The target was a DUF7683 domain-containing protein from the Rhizobium/Agrobacterium group.

Target sequence: MQKVERYIASFEKTGSRLLIKKVRIPGDDLEYLKTIFAVKDDDPCMYDYYDLTEDLAEKLIERYGFEFSFSEFDYALGAEAV

Starting antibody Fv, numbered sequentially along each chain: VH: QVQLQQPGTDLVKPGASVKLSCKASGYTFTYNYMHWVKQRPGQGLEWIGNIRLRDGSTNQNEKFKNKATLTVDKSSSTAYMHLSSLTSEDSAVYYCAIGDFDGIYWGQGTTLTVSS VL: DIVMTQSQKFMSTSVGDRVSVTCKASQNIKNKLAWYQQKPGQSPKALIYSASTRASGVPDRFTGSGSGTDFTLTISDVQSEDLTEYFCEQGDSDPLTFGGGTKLEIK

All structures and binding outcomes described here were predicted by computation, and none was measured.

Binding was evaluated for F to Y at heavy position 101, which was predicted neither to help nor to hurt. In CDR-H3, F101 lay against target L19, I20 and K21. Tyrosine kept those contacts and also reached K22, so the shared ring seemed to matter more than the added hydroxyl. The starting design remained the reference.

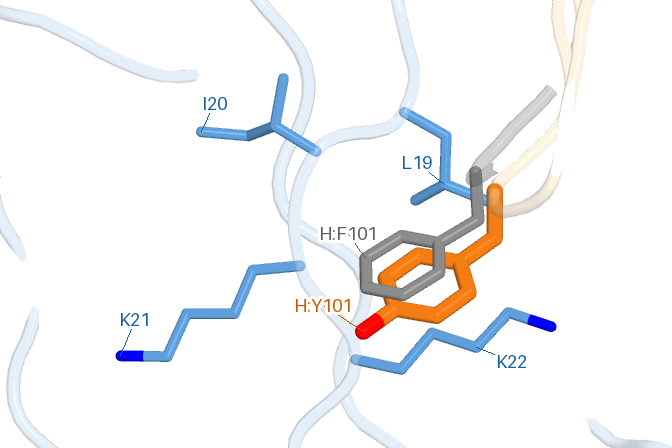
Heavy F101 (old side chain, gray) and Y101 (new, orange) are shown with target L19, I20, K21 and K22 (blue). Throughout, dashed lines are the polar contacts of just the one model drawn; only those that persist from model to model count as bonds in the text.

With T to S at heavy position 28 and G to Y at light position 91, the modelled grip was looser than before. Heavy 28, in CDR-H1, only grazed target Y49 either way. In CDR-L3, light G91 had made a backbone-to-backbone hydrogen bond with target S16; tyrosine still bonded to S16 and pressed against it, L18 and L19. The pose shifted, and heavy H35 lost its hold on S16. Crowding at light 91 seemed the likelier cause, though the changes were not separated, and neither was kept.

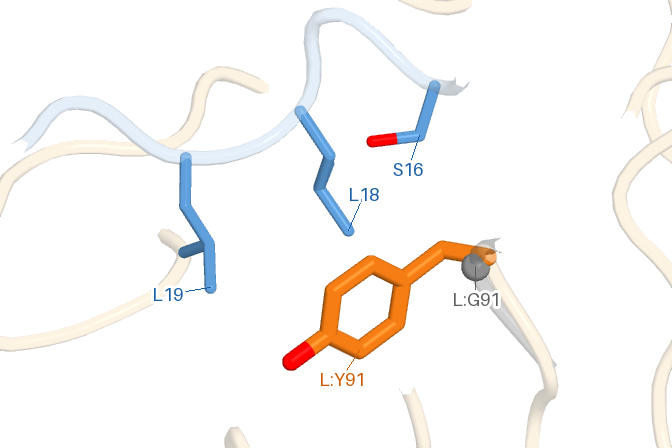
G to Y at light 91 is shown with target S16, L18 and L19, the old binder laid onto the new pose.

When R to F at heavy position 54 went into the binder, predicted affinity held. This CDR-H2 residue gave up a salt bridge with target D51 and rested against Y49 instead. Aromatic packing may have roughly repaid the lost charge pair, and the reference kept its arginine.

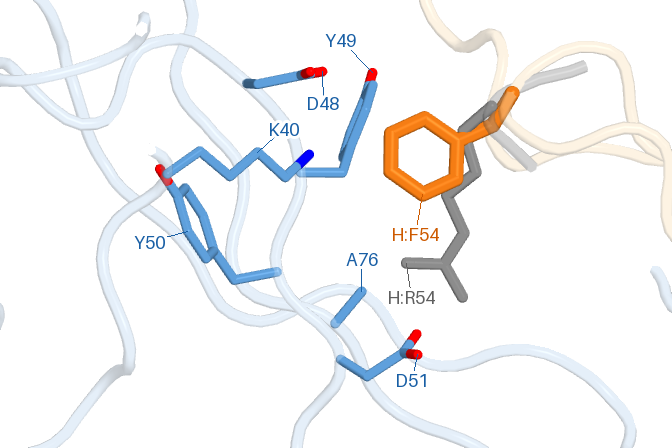
R to F at heavy 54 is shown among target residues including D48, Y49, Y50 and D51.

Pairing Y to L at heavy position 33 with D to Y at light position 94 greatly impaired predicted binding. Both original residues had held target R17, heavy Y33 by packing from CDR-H1 and light D94 by a salt bridge from CDR-L3. The mutant could not be placed reliably on the target and was dropped. Taking both a ring and a countercharge from that arginine was a plausible cause.

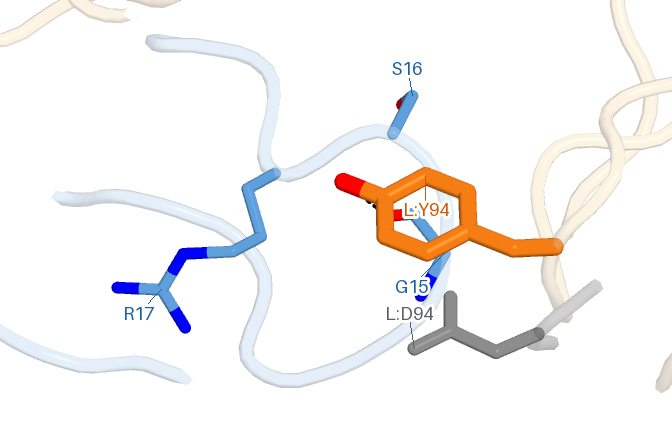
D to Y at light 94 is shown with target G15, S16 and R17.

Binding was computed for D to V at heavy position 100 with I to L at heavy position 104, which together helped. In CDR-H3, D100 had brushed target L19, and valine only skimmed L18 and L19. I104 had scarcely reached target L18, whereas leucine packed against S16. Light E89 gained a hydrogen bond to S16 and light D94 one to the backbone of target G15, while heavy N59 lost its bond to target R17 and light K32 its packing on target E12. The pair appeared to seat the target loop better, and this mutant became the reference.

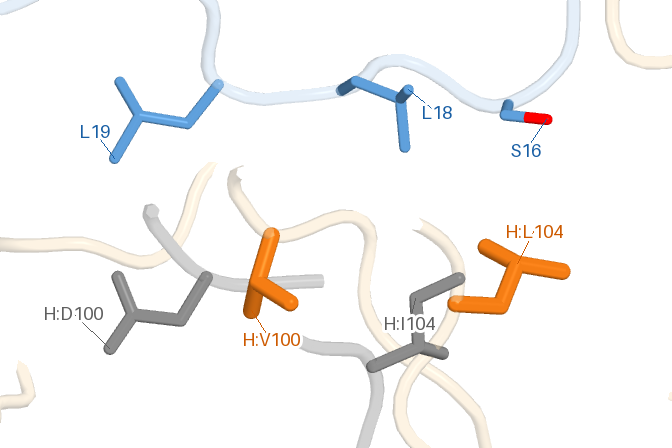
I to L at heavy 104 and D to V at heavy 100 are shown with target S16, L18 and L19.

The mutant with G to A at light position 91 and L to G at light position 96 had a looser predicted grip than the reference. Alanine lacked the glycine's backbone bond to target S16 and only brushed T14, G15 and S16. Light L96 had supported G15 and S16, whereas glycine there made no lasting contact. Either loss from CDR-L3 could have been responsible, and both changes were discarded.

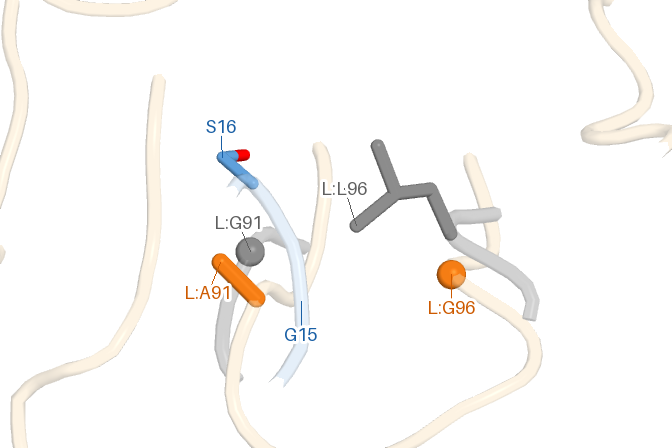
G to A at light 91 and L to G at light 96 are shown with target G15 and S16.

When F to Y at heavy position 101 was put into the updated reference, computed affinity stayed level. The ring still covered target L19 and I20, but exchanged K21 for K22 and hydrogen-bonded to the K22 backbone. That bond perhaps did little more than replace one to water. The phenylalanine stayed.

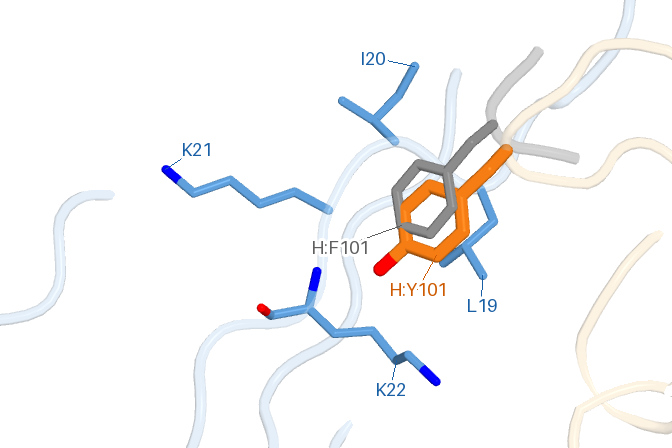
F to Y at heavy 101 is shown beside target L19, I20, K21 and K22.

A look at D to E at light position 94 showed no real movement in predicted binding. The longer acid kept the salt bridge with target R17 but lost the hydrogen bond to the G15 backbone, which suggested that the charge counted for more than its exact reach. The reference retained aspartate.

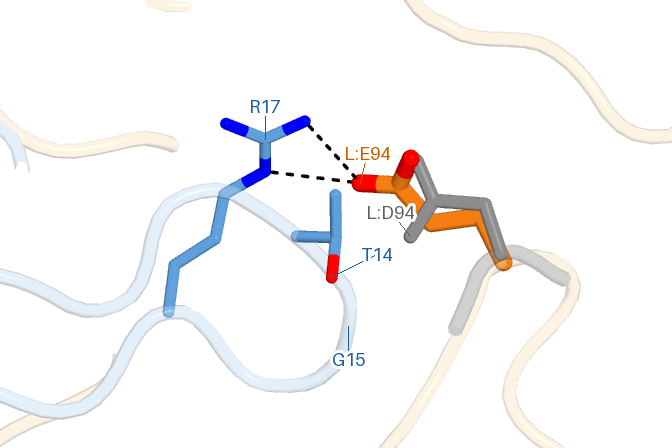
D to E at light 94 is shown with target T14, G15 and R17.

Binding was modelled for L to S at light position 96, and the change hurt. Leucine had lain against target G15 and S16, while serine found no stable contact, and light G91 lost its backbone bond to S16 as well. As with the earlier glycine here, a small residue probably left the target loop without a nonpolar shelf to rest on. Leucine was kept.

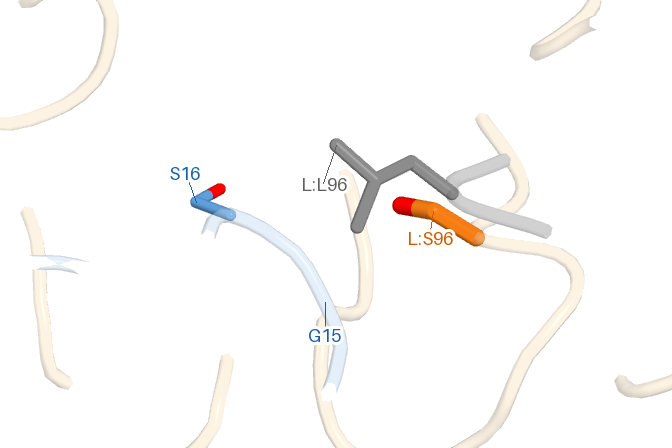
L to S at light 96 is shown with target G15 and S16.

With G to W at heavy position 99 and D to T at light position 92, the expected grip was far looser. Light 92 kept its backbone hydrogen bond to target T14. Heavy G99 had lightly touched the target from S16 through L19, and tryptophan pressed on S16. Light E89 lost its bond to that serine, heavy N32 its packing on target F11 and heavy F101 its packing on K21, although new contacts formed with target R17, L18 and L19. The indole may have displaced the loop, but it was not tested alone. The reference stood.

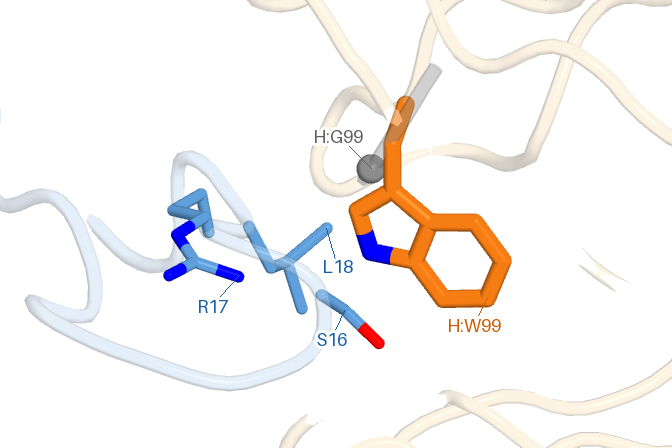
G to W at heavy 99 is shown with target S16, R17 and L18.

Putting V to S at heavy position 100 into the binder left predicted affinity about where it was. Serine, like valine, only grazed target L18 and L19, so a hydrophobic side chain seemed unnecessary here. The earlier gain could therefore have come from heavy L104, from removing the aspartate, or from both. Valine was carried forward.

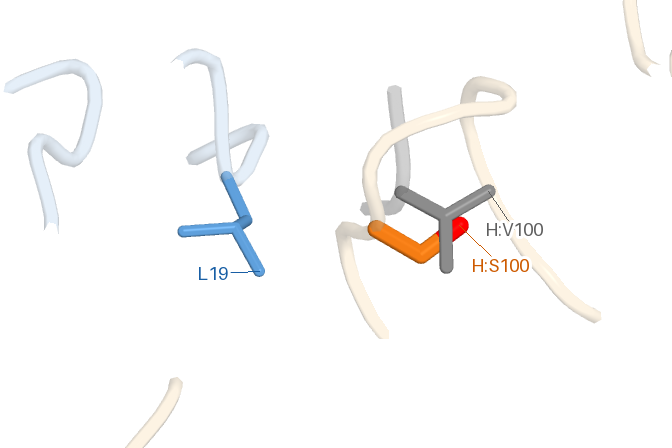
V to S at heavy 100 is shown with target L19.

Combining G to Y at heavy position 99 with G to L at light position 91 severely impaired modelled binding. Both glycines had sat beside target S16, the light one bonded to its backbone. No trustworthy pose emerged, so there were no new contacts to read, but a shortage of room would fit every mutant that had enlarged either residue. Neither change was retained.

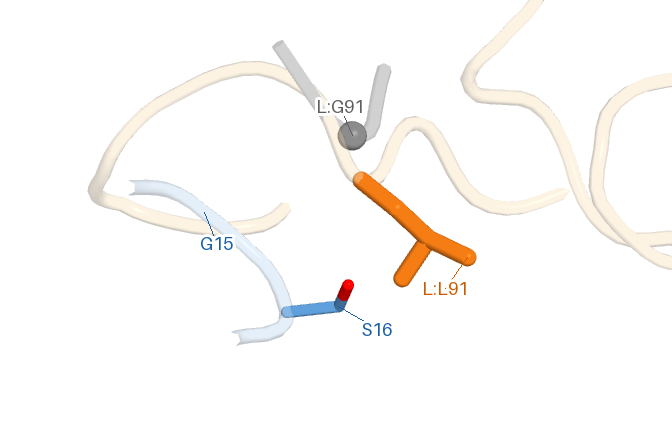
G to L at light 91 is shown with target G15 and S16.

Binding was evaluated for R to Y at heavy position 54, which was predicted to help. In place of the salt bridge to target D51, tyrosine packed against that residue and hydrogen-bonded to its backbone. CDR-H1 also engaged further, with heavy T30 bonding to target D48 and heavy Y31 packing on target Y75 and bonding to its backbone. Since phenylalanine had made no difference, the hydroxyl was a likely contributor, although that comparison involved an earlier reference. This mutant became the new reference.

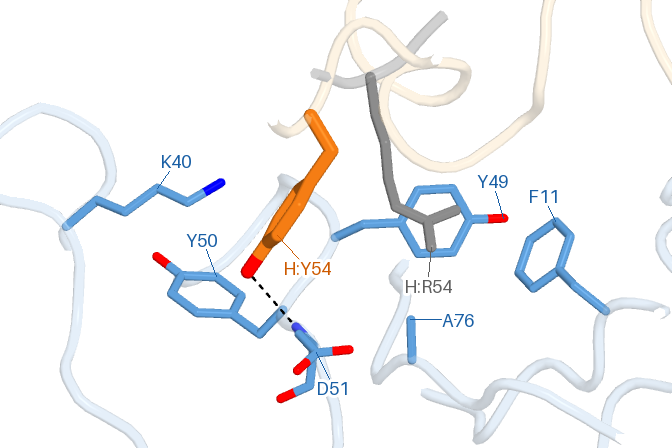
R to Y at heavy 54 is shown among target residues including F11, Y49, Y50 and D51.

The mutant with N to Y at heavy position 50 had a much looser computed grip. In CDR-H2, asparagine had only skirted target G15 and R17, whereas tyrosine packed on R17 and hydrogen-bonded to it. Heavy F101 gained a backbone bond with target L19, but heavy Y54 lost its hold on D51 and heavy Y31 its packing on Y75. The added bulk seemed to buy local contacts at the expense of the neighbouring patch, and the change was dropped.

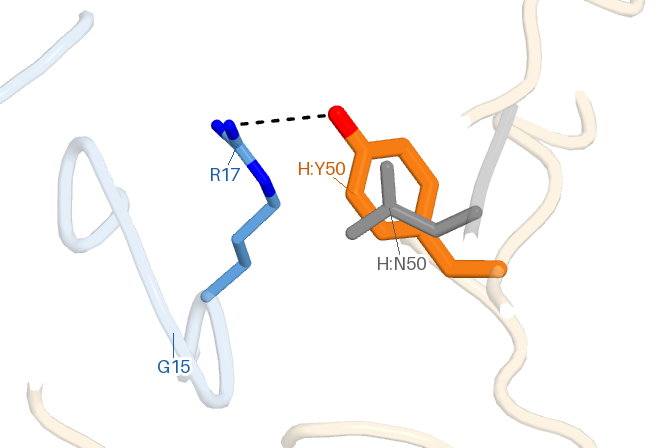
N to Y at heavy 50 is shown with target G15 and R17.

When E to D at light position 89 was introduced, predicted affinity held steady. The shorter CDR-L3 side chain lost its hydrogen bond to target S16 and hardly reached it. That bond was apparently dispensable, perhaps because the serine had other partners. Glutamate stayed in the reference.

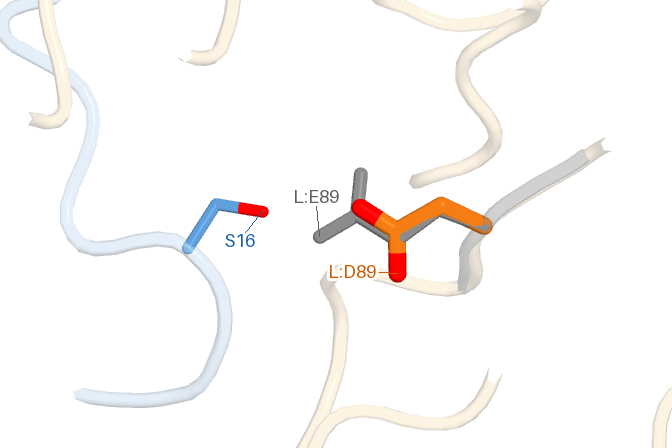
E to D at light 89 is shown with target S16.

Changing R to Y at heavy position 52 was worth a look, because it sharply impaired predicted binding. This CDR-H2 arginine had no consistent target contact, and tyrosine merely brushed target D51. Yet heavy T30 lost its bond to target D48, and heavy Y31 lost both its packing on F11 and its bond to D51. The residue's own contacts did not explain the result; arginine may have helped to position CDR-H1. The change was not kept.

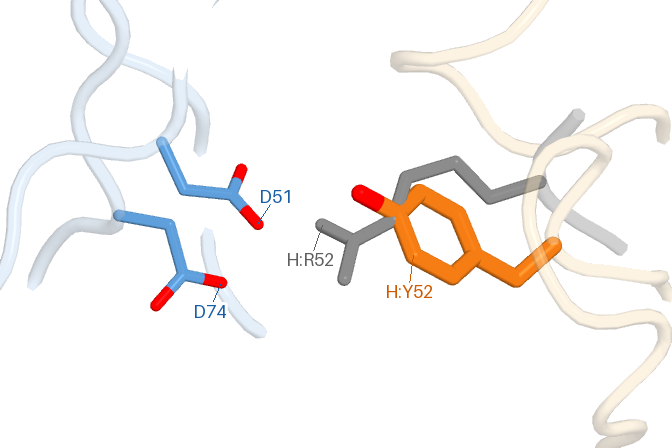
R to Y at heavy 52 is shown with target D51 and D74.

The best design overall carried R to Y at heavy position 54, D to V at heavy position 100 and I to L at heavy position 104. It was predicted to bind far better than the start, with a confidently modelled interface.

Final sequence: VH: QVQLQQPGTDLVKPGASVKLSCKASGYTFTYNYMHWVKQRPGQGLEWIGNIRLYDGSTNQNEKFKNKATLTVDKSSSTAYMHLSSLTSEDSAVYYCAIGVFDGLYWGQGTTLTVSS VL: DIVMTQSQKFMSTSVGDRVSVTCKASQNIKNKLAWYQQKPGQSPKALIYSASTRASGVPDRFTGSGSGTDFTLTISDVQSEDLTEYFCEQGDSDPLTFGGGTKLEIK

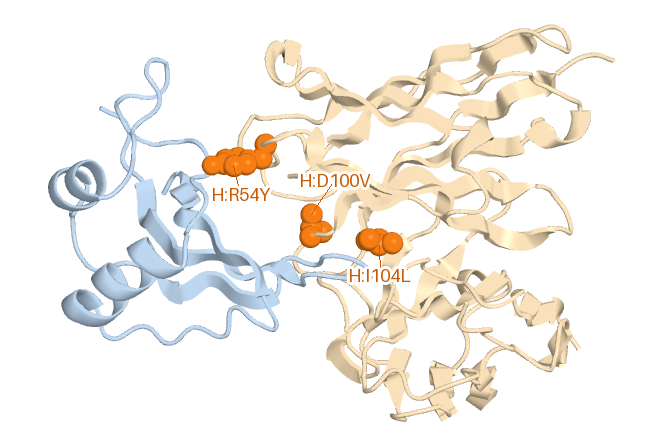
The whole final complex is shown with the target pale blue, the binder pale orange and the side chains that differ from the start as orange spheres.

The predictions favored a binder that cradled the target loop from T14 to R17 without crowding it. Light L96 supplied nonpolar bulk against G15 and S16, heavy H35 and the light G91 backbone hydrogen-bonded to S16, and R17 met an aromatic ring at heavy 33 and an acid, D or E, at light 94. Leucine at heavy 104 was favored together with an uncharged V or S at heavy 100. Beyond the loop, either F or Y at heavy 101 covered target L19 and I20, while heavy T30, Y31 and Y54 brought hydrogen bonds and aromatic packing to the patch formed by target F11, D48, Y49, D51 and Y75.

The predictions argued against shrinking light L96 or placing tyrosine at heavy 50 or 52. On the evidence of paired changes only, they also disfavored enlarging heavy G99 or light G91, and removing the ring and the acid around target R17 together. Extra contacts were no guarantee of better predicted binding, particularly when they disturbed the hold on the loop or on the patch around target D51.